Design review of a minibinder against a Burkholderiaceae integrase

The target is an integrase from Burkholderiaceae, possibly a single domain of it: MHDDASDALSQHMIDLRTWISDWYDHAFKAGLVRPPFTVDDAIVERLEGYFKAGLTPAEGAIAFFGFVH

The starting design is an 84-residue minibinder: SSSDESERGRVRLEILVYIRYIFRLIRRAAERAGGEGLEAVERISAAVRRRVEEELRGASLEELRVALRRAEELKDIVEEVLNQ

Co-folded model of the target and the binder:
Amino acid sequence: MHDDASDALSQHMIDLRTWISDWYDHAFKAGLVRPPFTVDDAIVERLEGYFKAGLTPAEGAIAFFGFVH
Amino acid sequence: SSSDESERGRVRLEILVYIRYIFRLIRRAAERAGGEGLEAVERISAAVRRRVEEELRGASLEELRVALRRAEELKDIVEEVLNQ
């Protein structure tokens, strides 16, 4: 049996979780996340889009909360 | 206090990432089995995500950390059941 030891979906989840944690830190320290911050799946979906597009966490914070494109 | 508010937001996001991943595993398994049930998987997934969001909204940091550990355990179980 030929199982791939590096499951791409699993690695993607690990990397995404790390990226989102860093994104949250940047946004919180910048005052962009004000308590209580409502977190839902739509936010996660949008953040995953930024991650897949190759944005850094800081760039993702600007894109999520920014007013310019 | 300020640190607690930051940590609550982070843990909630991490829990939602785990839930999202779990349903991707289930969706992938349904696709591999011929696609029957995919609509039900999506419907159930949406309902679970909404309920999780509602339950986490009022949770204390302690409750969130317990929920995070349980989400990690569920991820491991689903991976094993779906044949890893």

Nothing here was measured in an experiment; all structures and effects on binding are computational predictions.

The first design makes the change Gly9→Thr in the binder's first helix, where glycine only grazes target Tyr24 and Val39. The modelled interaction gets stronger. Threonine rests against target Tyr24 and Phe37, probably filling space that glycine leaves empty beside these aromatic residues. This becomes the working design.

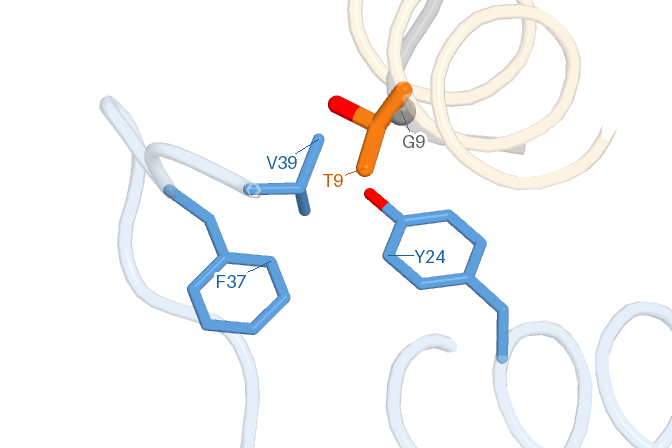
Gly9→Thr near target Tyr24, Phe37 and Val39, with the old residue in gray, the new in orange and the target's in blue. Only one of the repeated predictions is pictured each time, with dashes for its possible hydrogen bonds; the text counts only contacts that most of the models share.

Tyr21→Phe and Glu53→Gln come together. Binder Tyr21, in the first helix, lies against target Leu9, Ser10 and Met13, while Glu53, in the second, touches target Asp40 and hydrogen-bonds to the Asp41 backbone. The pair scores below the working design. Glutamine keeps the glutamate's contacts, but phenylalanine loses target Ser10. Either the missing hydroxyl or the missing charge could be responsible.

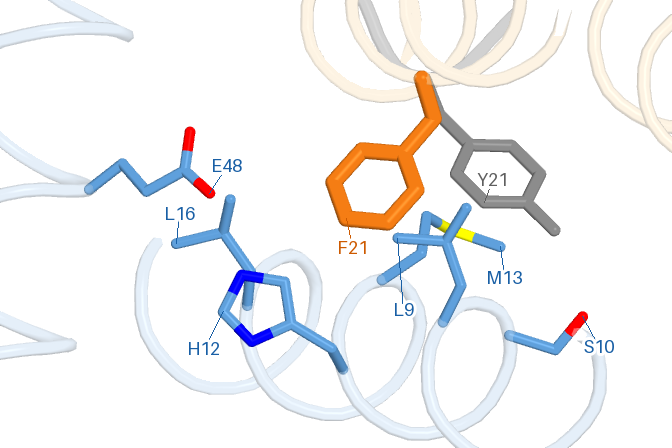
Tyr21→Phe beside target Leu9, Ser10 and Met13.

Arg10→Gly and Arg20→Ala both alter the first helix. Binder Arg10 touches target Ser21 and forms a salt bridge with Asp25, and binder Arg20 bridges to target Asp41, Glu45 and Glu48. By the model, this design is far less likely to bind. Glycine merely brushes target Tyr24, and alanine makes no lasting contact. Lost charge pairing is a likely cause, and glycine may also loosen the helix, but the two changes cannot be separated.

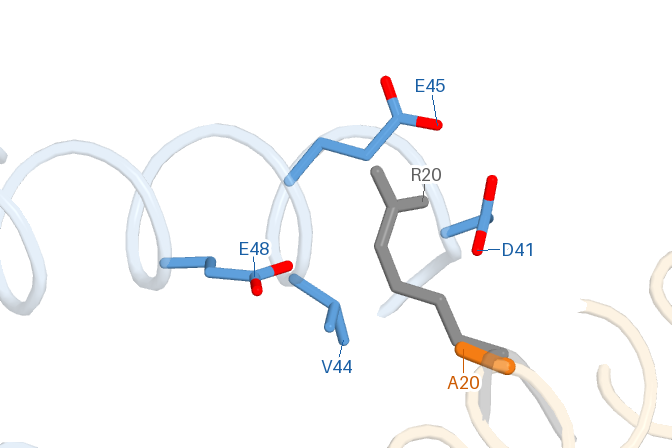
Arg20→Ala facing target Asp41, Val44, Glu45 and Glu48.

Another design combines Tyr18→Phe with Arg20→Lys. Binder Tyr18, also in the first helix, contacts target Met13 and hydrogen-bonds to Arg17, while binder Arg20 engages the acidic patch just described. Together the changes are expected to hurt. Phenylalanine still touches target Arg17 but loses the hydrogen bond and Met13; lysine reaches target Asp41, Val44 and Glu45 but not Glu48. The thinner polar network may explain the decline.

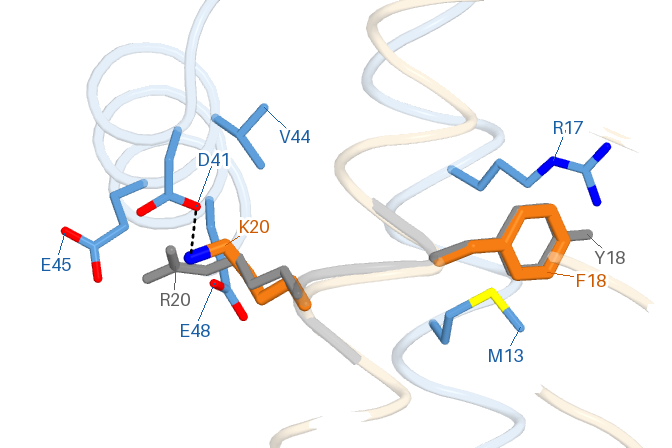
Tyr18→Phe and Arg20→Lys with target Met13, Arg17, Asp41, Glu45 and Glu48.

Leu13→Val changes a first-helix residue nestled among target Ile20, Tyr24 and Val39. The modelled interaction gets weaker. Valine keeps target Ile20 and Val39 but no longer meets Tyr24, which suggests that this hydrophobic patch needs leucine's reach.

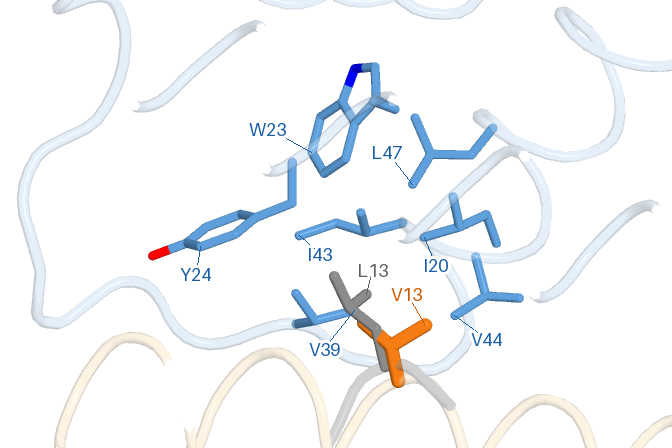
Leu13→Val among target Ile20, Trp23, Tyr24 and Val39.

Ser6→Ala and Thr9→Glu sit about a helical turn apart. Binder Ser6 leans on target Phe28, and binder Thr9 on target Tyr24 and Phe37. This design scores far below the working design. Yet alanine adds a contact with target Tyr24, and glutamate reaches target Pro35 and Pro36 while hydrogen-bonding to Tyr24 and the Phe37 backbone. Partly burying a charge among aromatic residues and prolines may cost more than those bonds return.

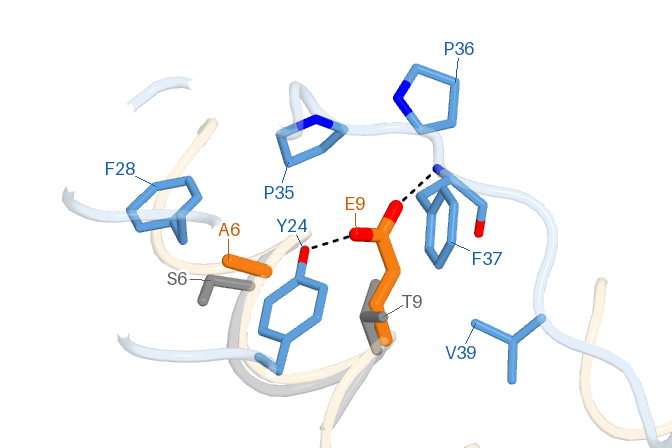
Ser6→Ala and Thr9→Glu with target Tyr24, Phe28, Pro35, Pro36 and Phe37.

Ser6→Ala is then made alone, at the binder position next to target Phe28. Predicted binding is about the same. Alanine contacts target Tyr24 and Phe28, so the serine hydroxyl seems dispensable. That points to binder Glu9 as the main source of the preceding large loss.

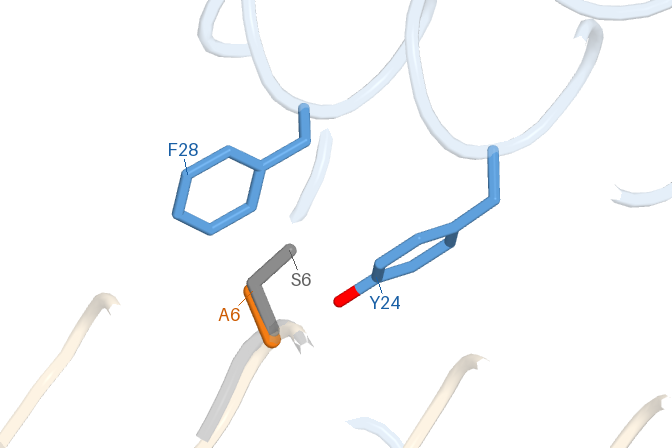
Ser6→Ala beside target Tyr24 and Phe28.

Glu53→Lys is paired with Asn83→Val. Binder Glu53 meets target Asp40 and the Asp41 backbone, and binder Asn83, in the third helix, hydrogen-bonds to the target's Ser6. The design scores level with the working design, which stays in place. Lysine trades the backbone bond for a salt bridge to target Asp40, and valine touches target Ser6 without bonding. The exchanges may cancel, or neither may matter much.

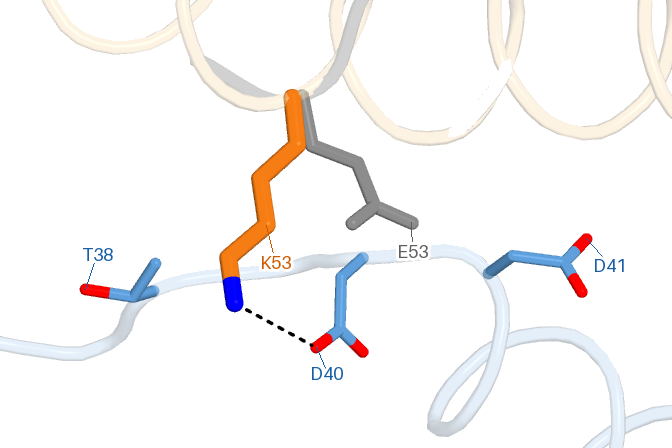
Glu53→Lys near target Thr38, Asp40 and Asp41.

Ser6→Ala now accompanies Thr9→Gly, replacing the binder serine beside target Phe28 and the threonine against target Tyr24 and Phe37. The model makes this design less likely to bind. Alanine retains target Phe28 and its backbone bonds to Tyr24, but glycine hardly reaches the target. Since the alanine alone is neutral, losing threonine's packing is the probable cause.

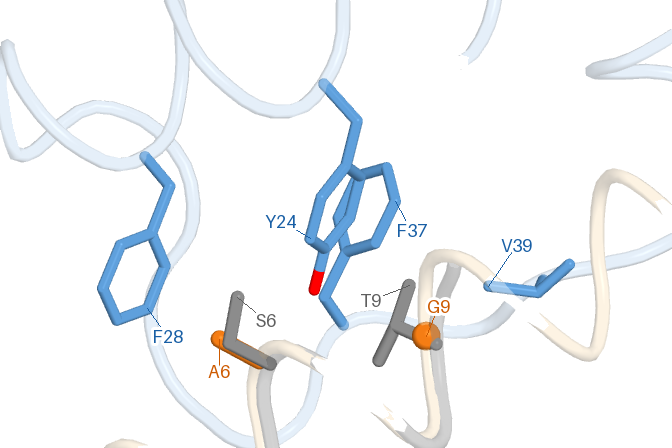
Ser6→Ala and Thr9→Gly with target Tyr24, Phe28, Phe37 and Val39.

Asn83→Ser changes the residue near the binder's end that hydrogen-bonds to target Ser6. It is expected neither to help nor to hurt. Serine has no consistent partner on the target, suggesting that this peripheral bond contributes little.

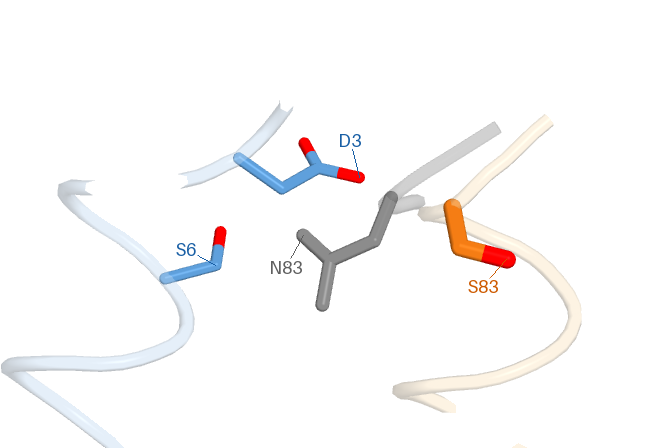
Asn83→Ser near target Asp3 and Ser6.

At the start of the binder's first helix, Ser2→Met replaces a residue that just skims target Phe28. The modelled interaction is essentially unchanged. Methionine also makes only glancing contact with that ring, so its extra length apparently goes unused.

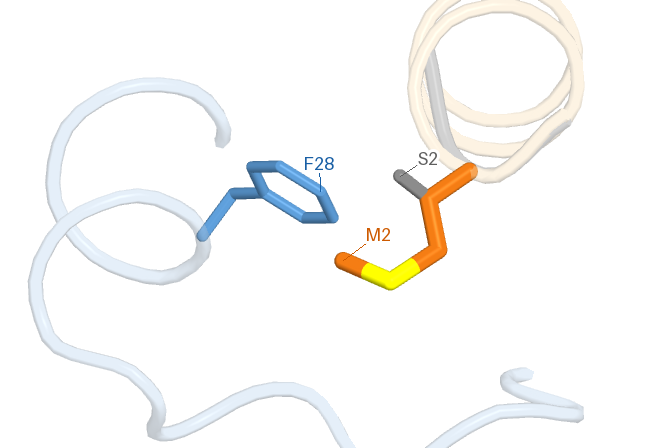
Ser2→Met beside target Phe28.

Tyr18→Asp replaces the binder ring that lies against target Met13 and Arg17 and hydrogen-bonds to the latter. The design scores about the same. Aspartate forms a salt bridge with target Arg17, as does binder Glu72, while binder Val17 loses contact with target Met13 and Arg17. Charge pairing plausibly makes up for the lost packing.

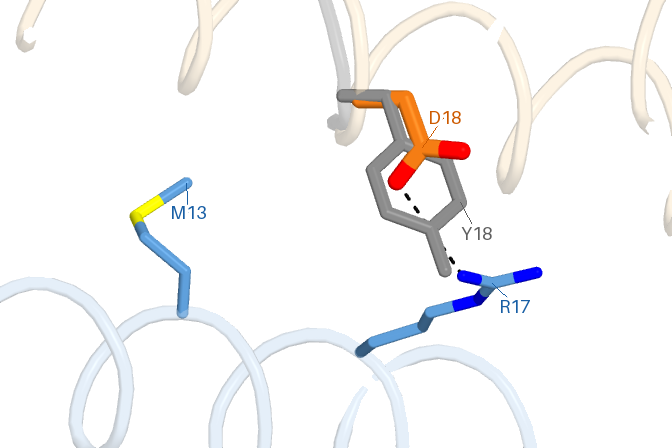
Tyr18→Asp with target Met13 and Arg17.

Asn83→His returns to the binder's hydrogen bond with target Ser6. Binding is about as likely as before, by the model. Histidine scarcely meets that serine, again suggesting that little depends on this position.

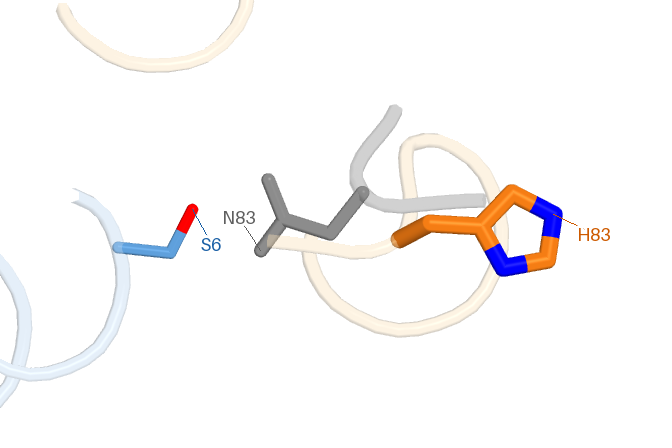
Asn83→His near target Ser6.

Thr9→Ser removes a methyl group from the binder residue resting on target Tyr24 and Phe37. The change is expected to hurt. Serine keeps target Tyr24 but loses Phe37. Both side chains have a hydroxyl, so threonine's advantage probably lies in the space its methyl fills.

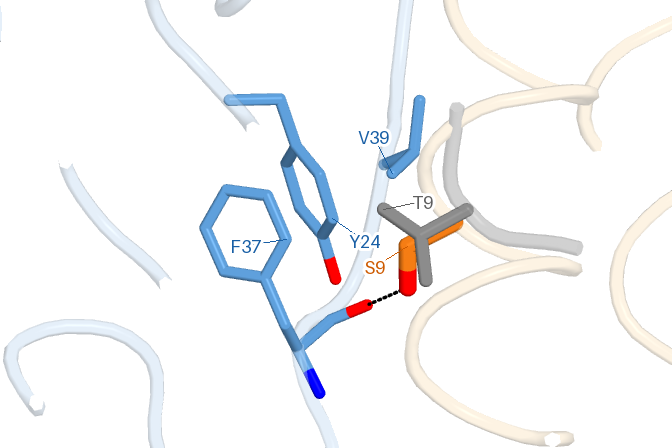
Thr9→Ser beside target Tyr24, Phe37 and Val39.

Ser2→Ala comes with Tyr21→Met. Binder Ser2 is at the fringe of target Phe28, and binder Tyr21 covers target Leu9, Ser10 and Met13. The modelled interaction weakens. Alanine remains marginal, while methionine shifts to target His12 and Met13, leaving Leu9 and Ser10. Losing the tyrosine is the likelier cause, although it is not tested alone.

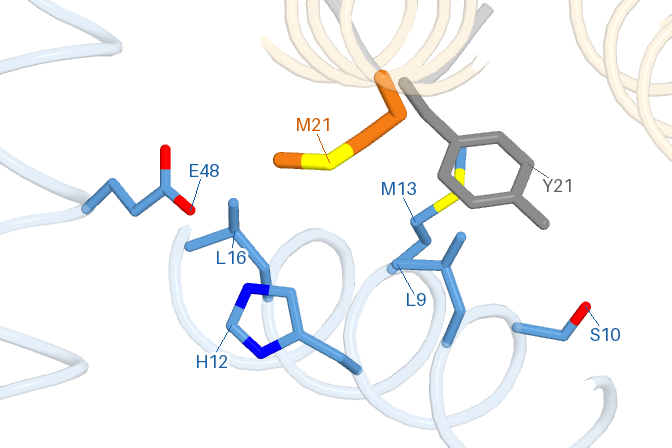
Tyr21→Met among target Leu9, Ser10, His12 and Met13.

Arg24→Ala changes a first-helix residue that touches target Leu9 and forms a salt bridge with target Glu48. The result scores on a par with the working design. Alanine keeps the Leu9 contact, and the bridge may be expendable because binder Arg20 also pairs with target Glu48.

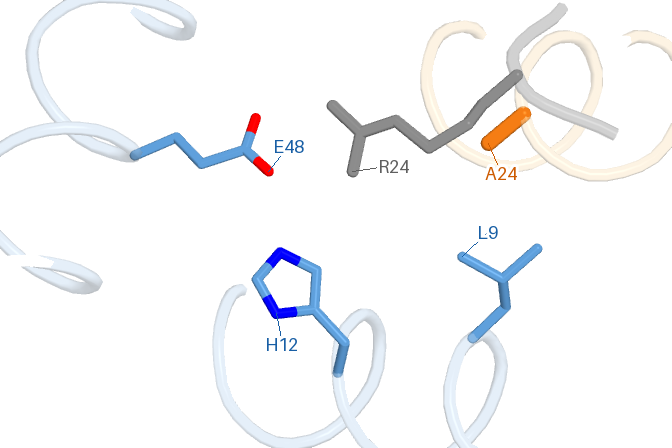
Arg24→Ala near target Leu9, His12 and Glu48.

Arg10→His and Arg20→Lys replace the binder arginines that pair, respectively, with target Asp25 and with target Asp41, Glu45 and Glu48. Predicted binding holds steady. Histidine hydrogen-bonds to target Ser21 and Asp25 and touches Tyr24; lysine keeps the bridge to target Asp41 and meets Met13 and Val44. These contacts may offset the lost bridges. Lysine at binder position 20 is thus tolerated in this pairing, though the earlier one with Phe18 scores lower.

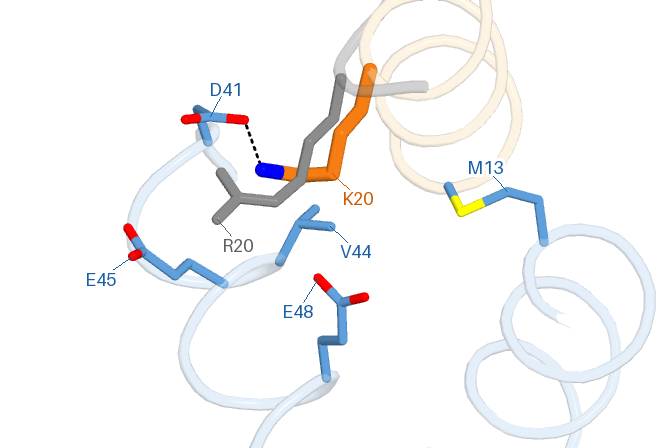
Arg20→Lys with target Met13, Asp41, Val44, Glu45 and Glu48.

Arg10→Lys and Arg24→Lys alter the binder's salt-bridge partners for target Asp25 and Glu48. The modelled interaction gets neither stronger nor weaker. Each lysine preserves its bridge, so the positive charge appears able to stand in for arginine here. The working design still carries only Gly9→Thr.

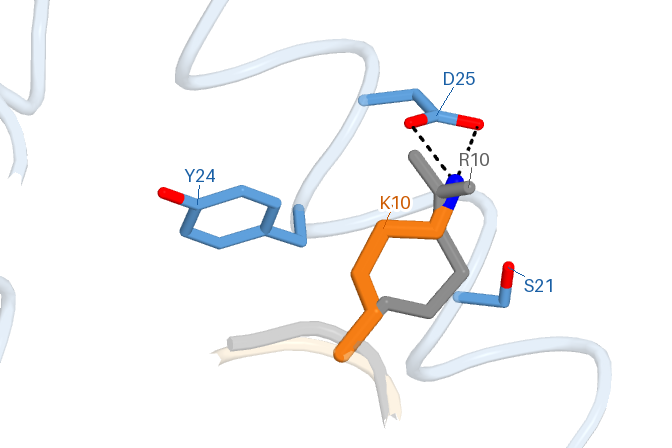
Arg10→Lys beside target Ser21, Tyr24 and Asp25.

Ser2→Ile is combined with Leu16→Trp. Binder Ser2 grazes target Phe28, while binder Leu16, midway along the first helix, sits against target Val39, Asp40 and Val44. By the model, this design is more likely to bind, and both changes are kept. Isoleucine settles against target Phe28, and tryptophan holds leucine's contacts while extending to target Asp41. Binder Ser6 also gains a hydrogen bond to target Tyr24. Broader packing is the likely reason, but neither change can be credited separately.

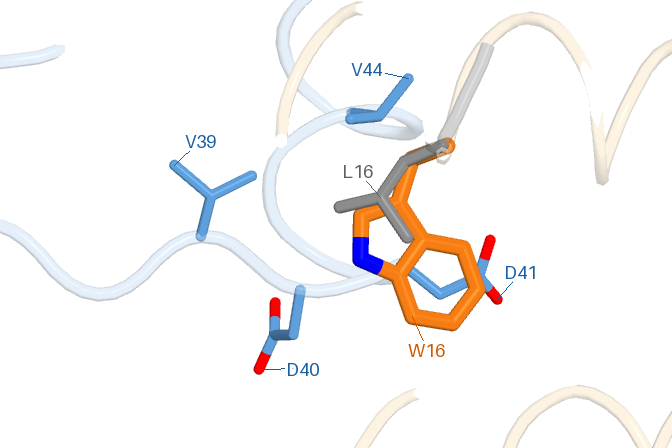
Leu16→Trp against target Val39, Asp40, Asp41 and Val44.

The best design overall carries Ser2→Ile, Gly9→Thr and Leu16→Trp. It scores far above the starting design, and its interface is predicted with confidence.

Final sequence: SISDESERTRVRLEIWVYIRYIFRLIRRAAERAGGEGLEAVERISAAVRRRVEEELRGASLEELRVALRRAEELKDIVEEVLNQ

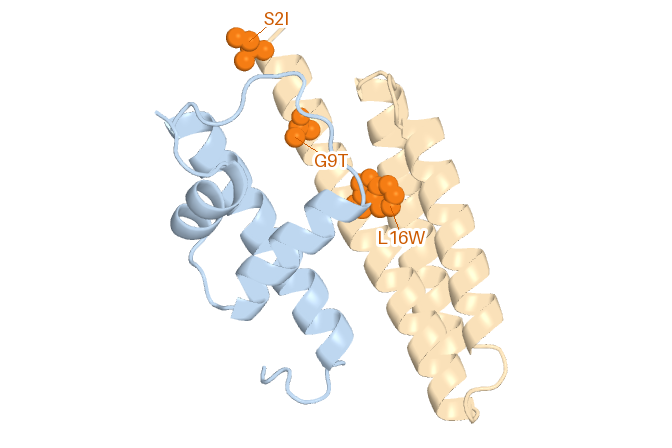
The final complex, with the target in pale blue, the binder in pale orange and the changed side chains Ile2, Thr9 and Trp16 as orange spheres.

The predictions favor a binder whose first helix carries most of the interface. The clearest preferences are at binder positions 9 and 13: threonine against target Tyr24 and Phe37, and leucine spanning target Ile20, Tyr24 and Val39. Binder Ile2 and Trp16 are favored as a pair, placing nonpolar bulk on target Phe28 and the stretch from Val39 to Val44. On evidence from combined changes only, the model also prefers tyrosine at binder position 21, over target Leu9, Ser10 and Met13, a positive side chain at position 20 facing the acidic patch around target Asp41, and a positive or hydrogen-bonding one at position 10 facing target Asp25. Binder position 18 accepts tyrosine or aspartate as a polar partner for target Arg17, and positions 24 and 83 tolerate the substitutions tried.

The predictions argue against shrinking binder Thr9 or Leu13, against stripping the side chains from positions 10 and 20 together, and against glutamate at position 9, where added contacts come with a much weaker modelled interaction.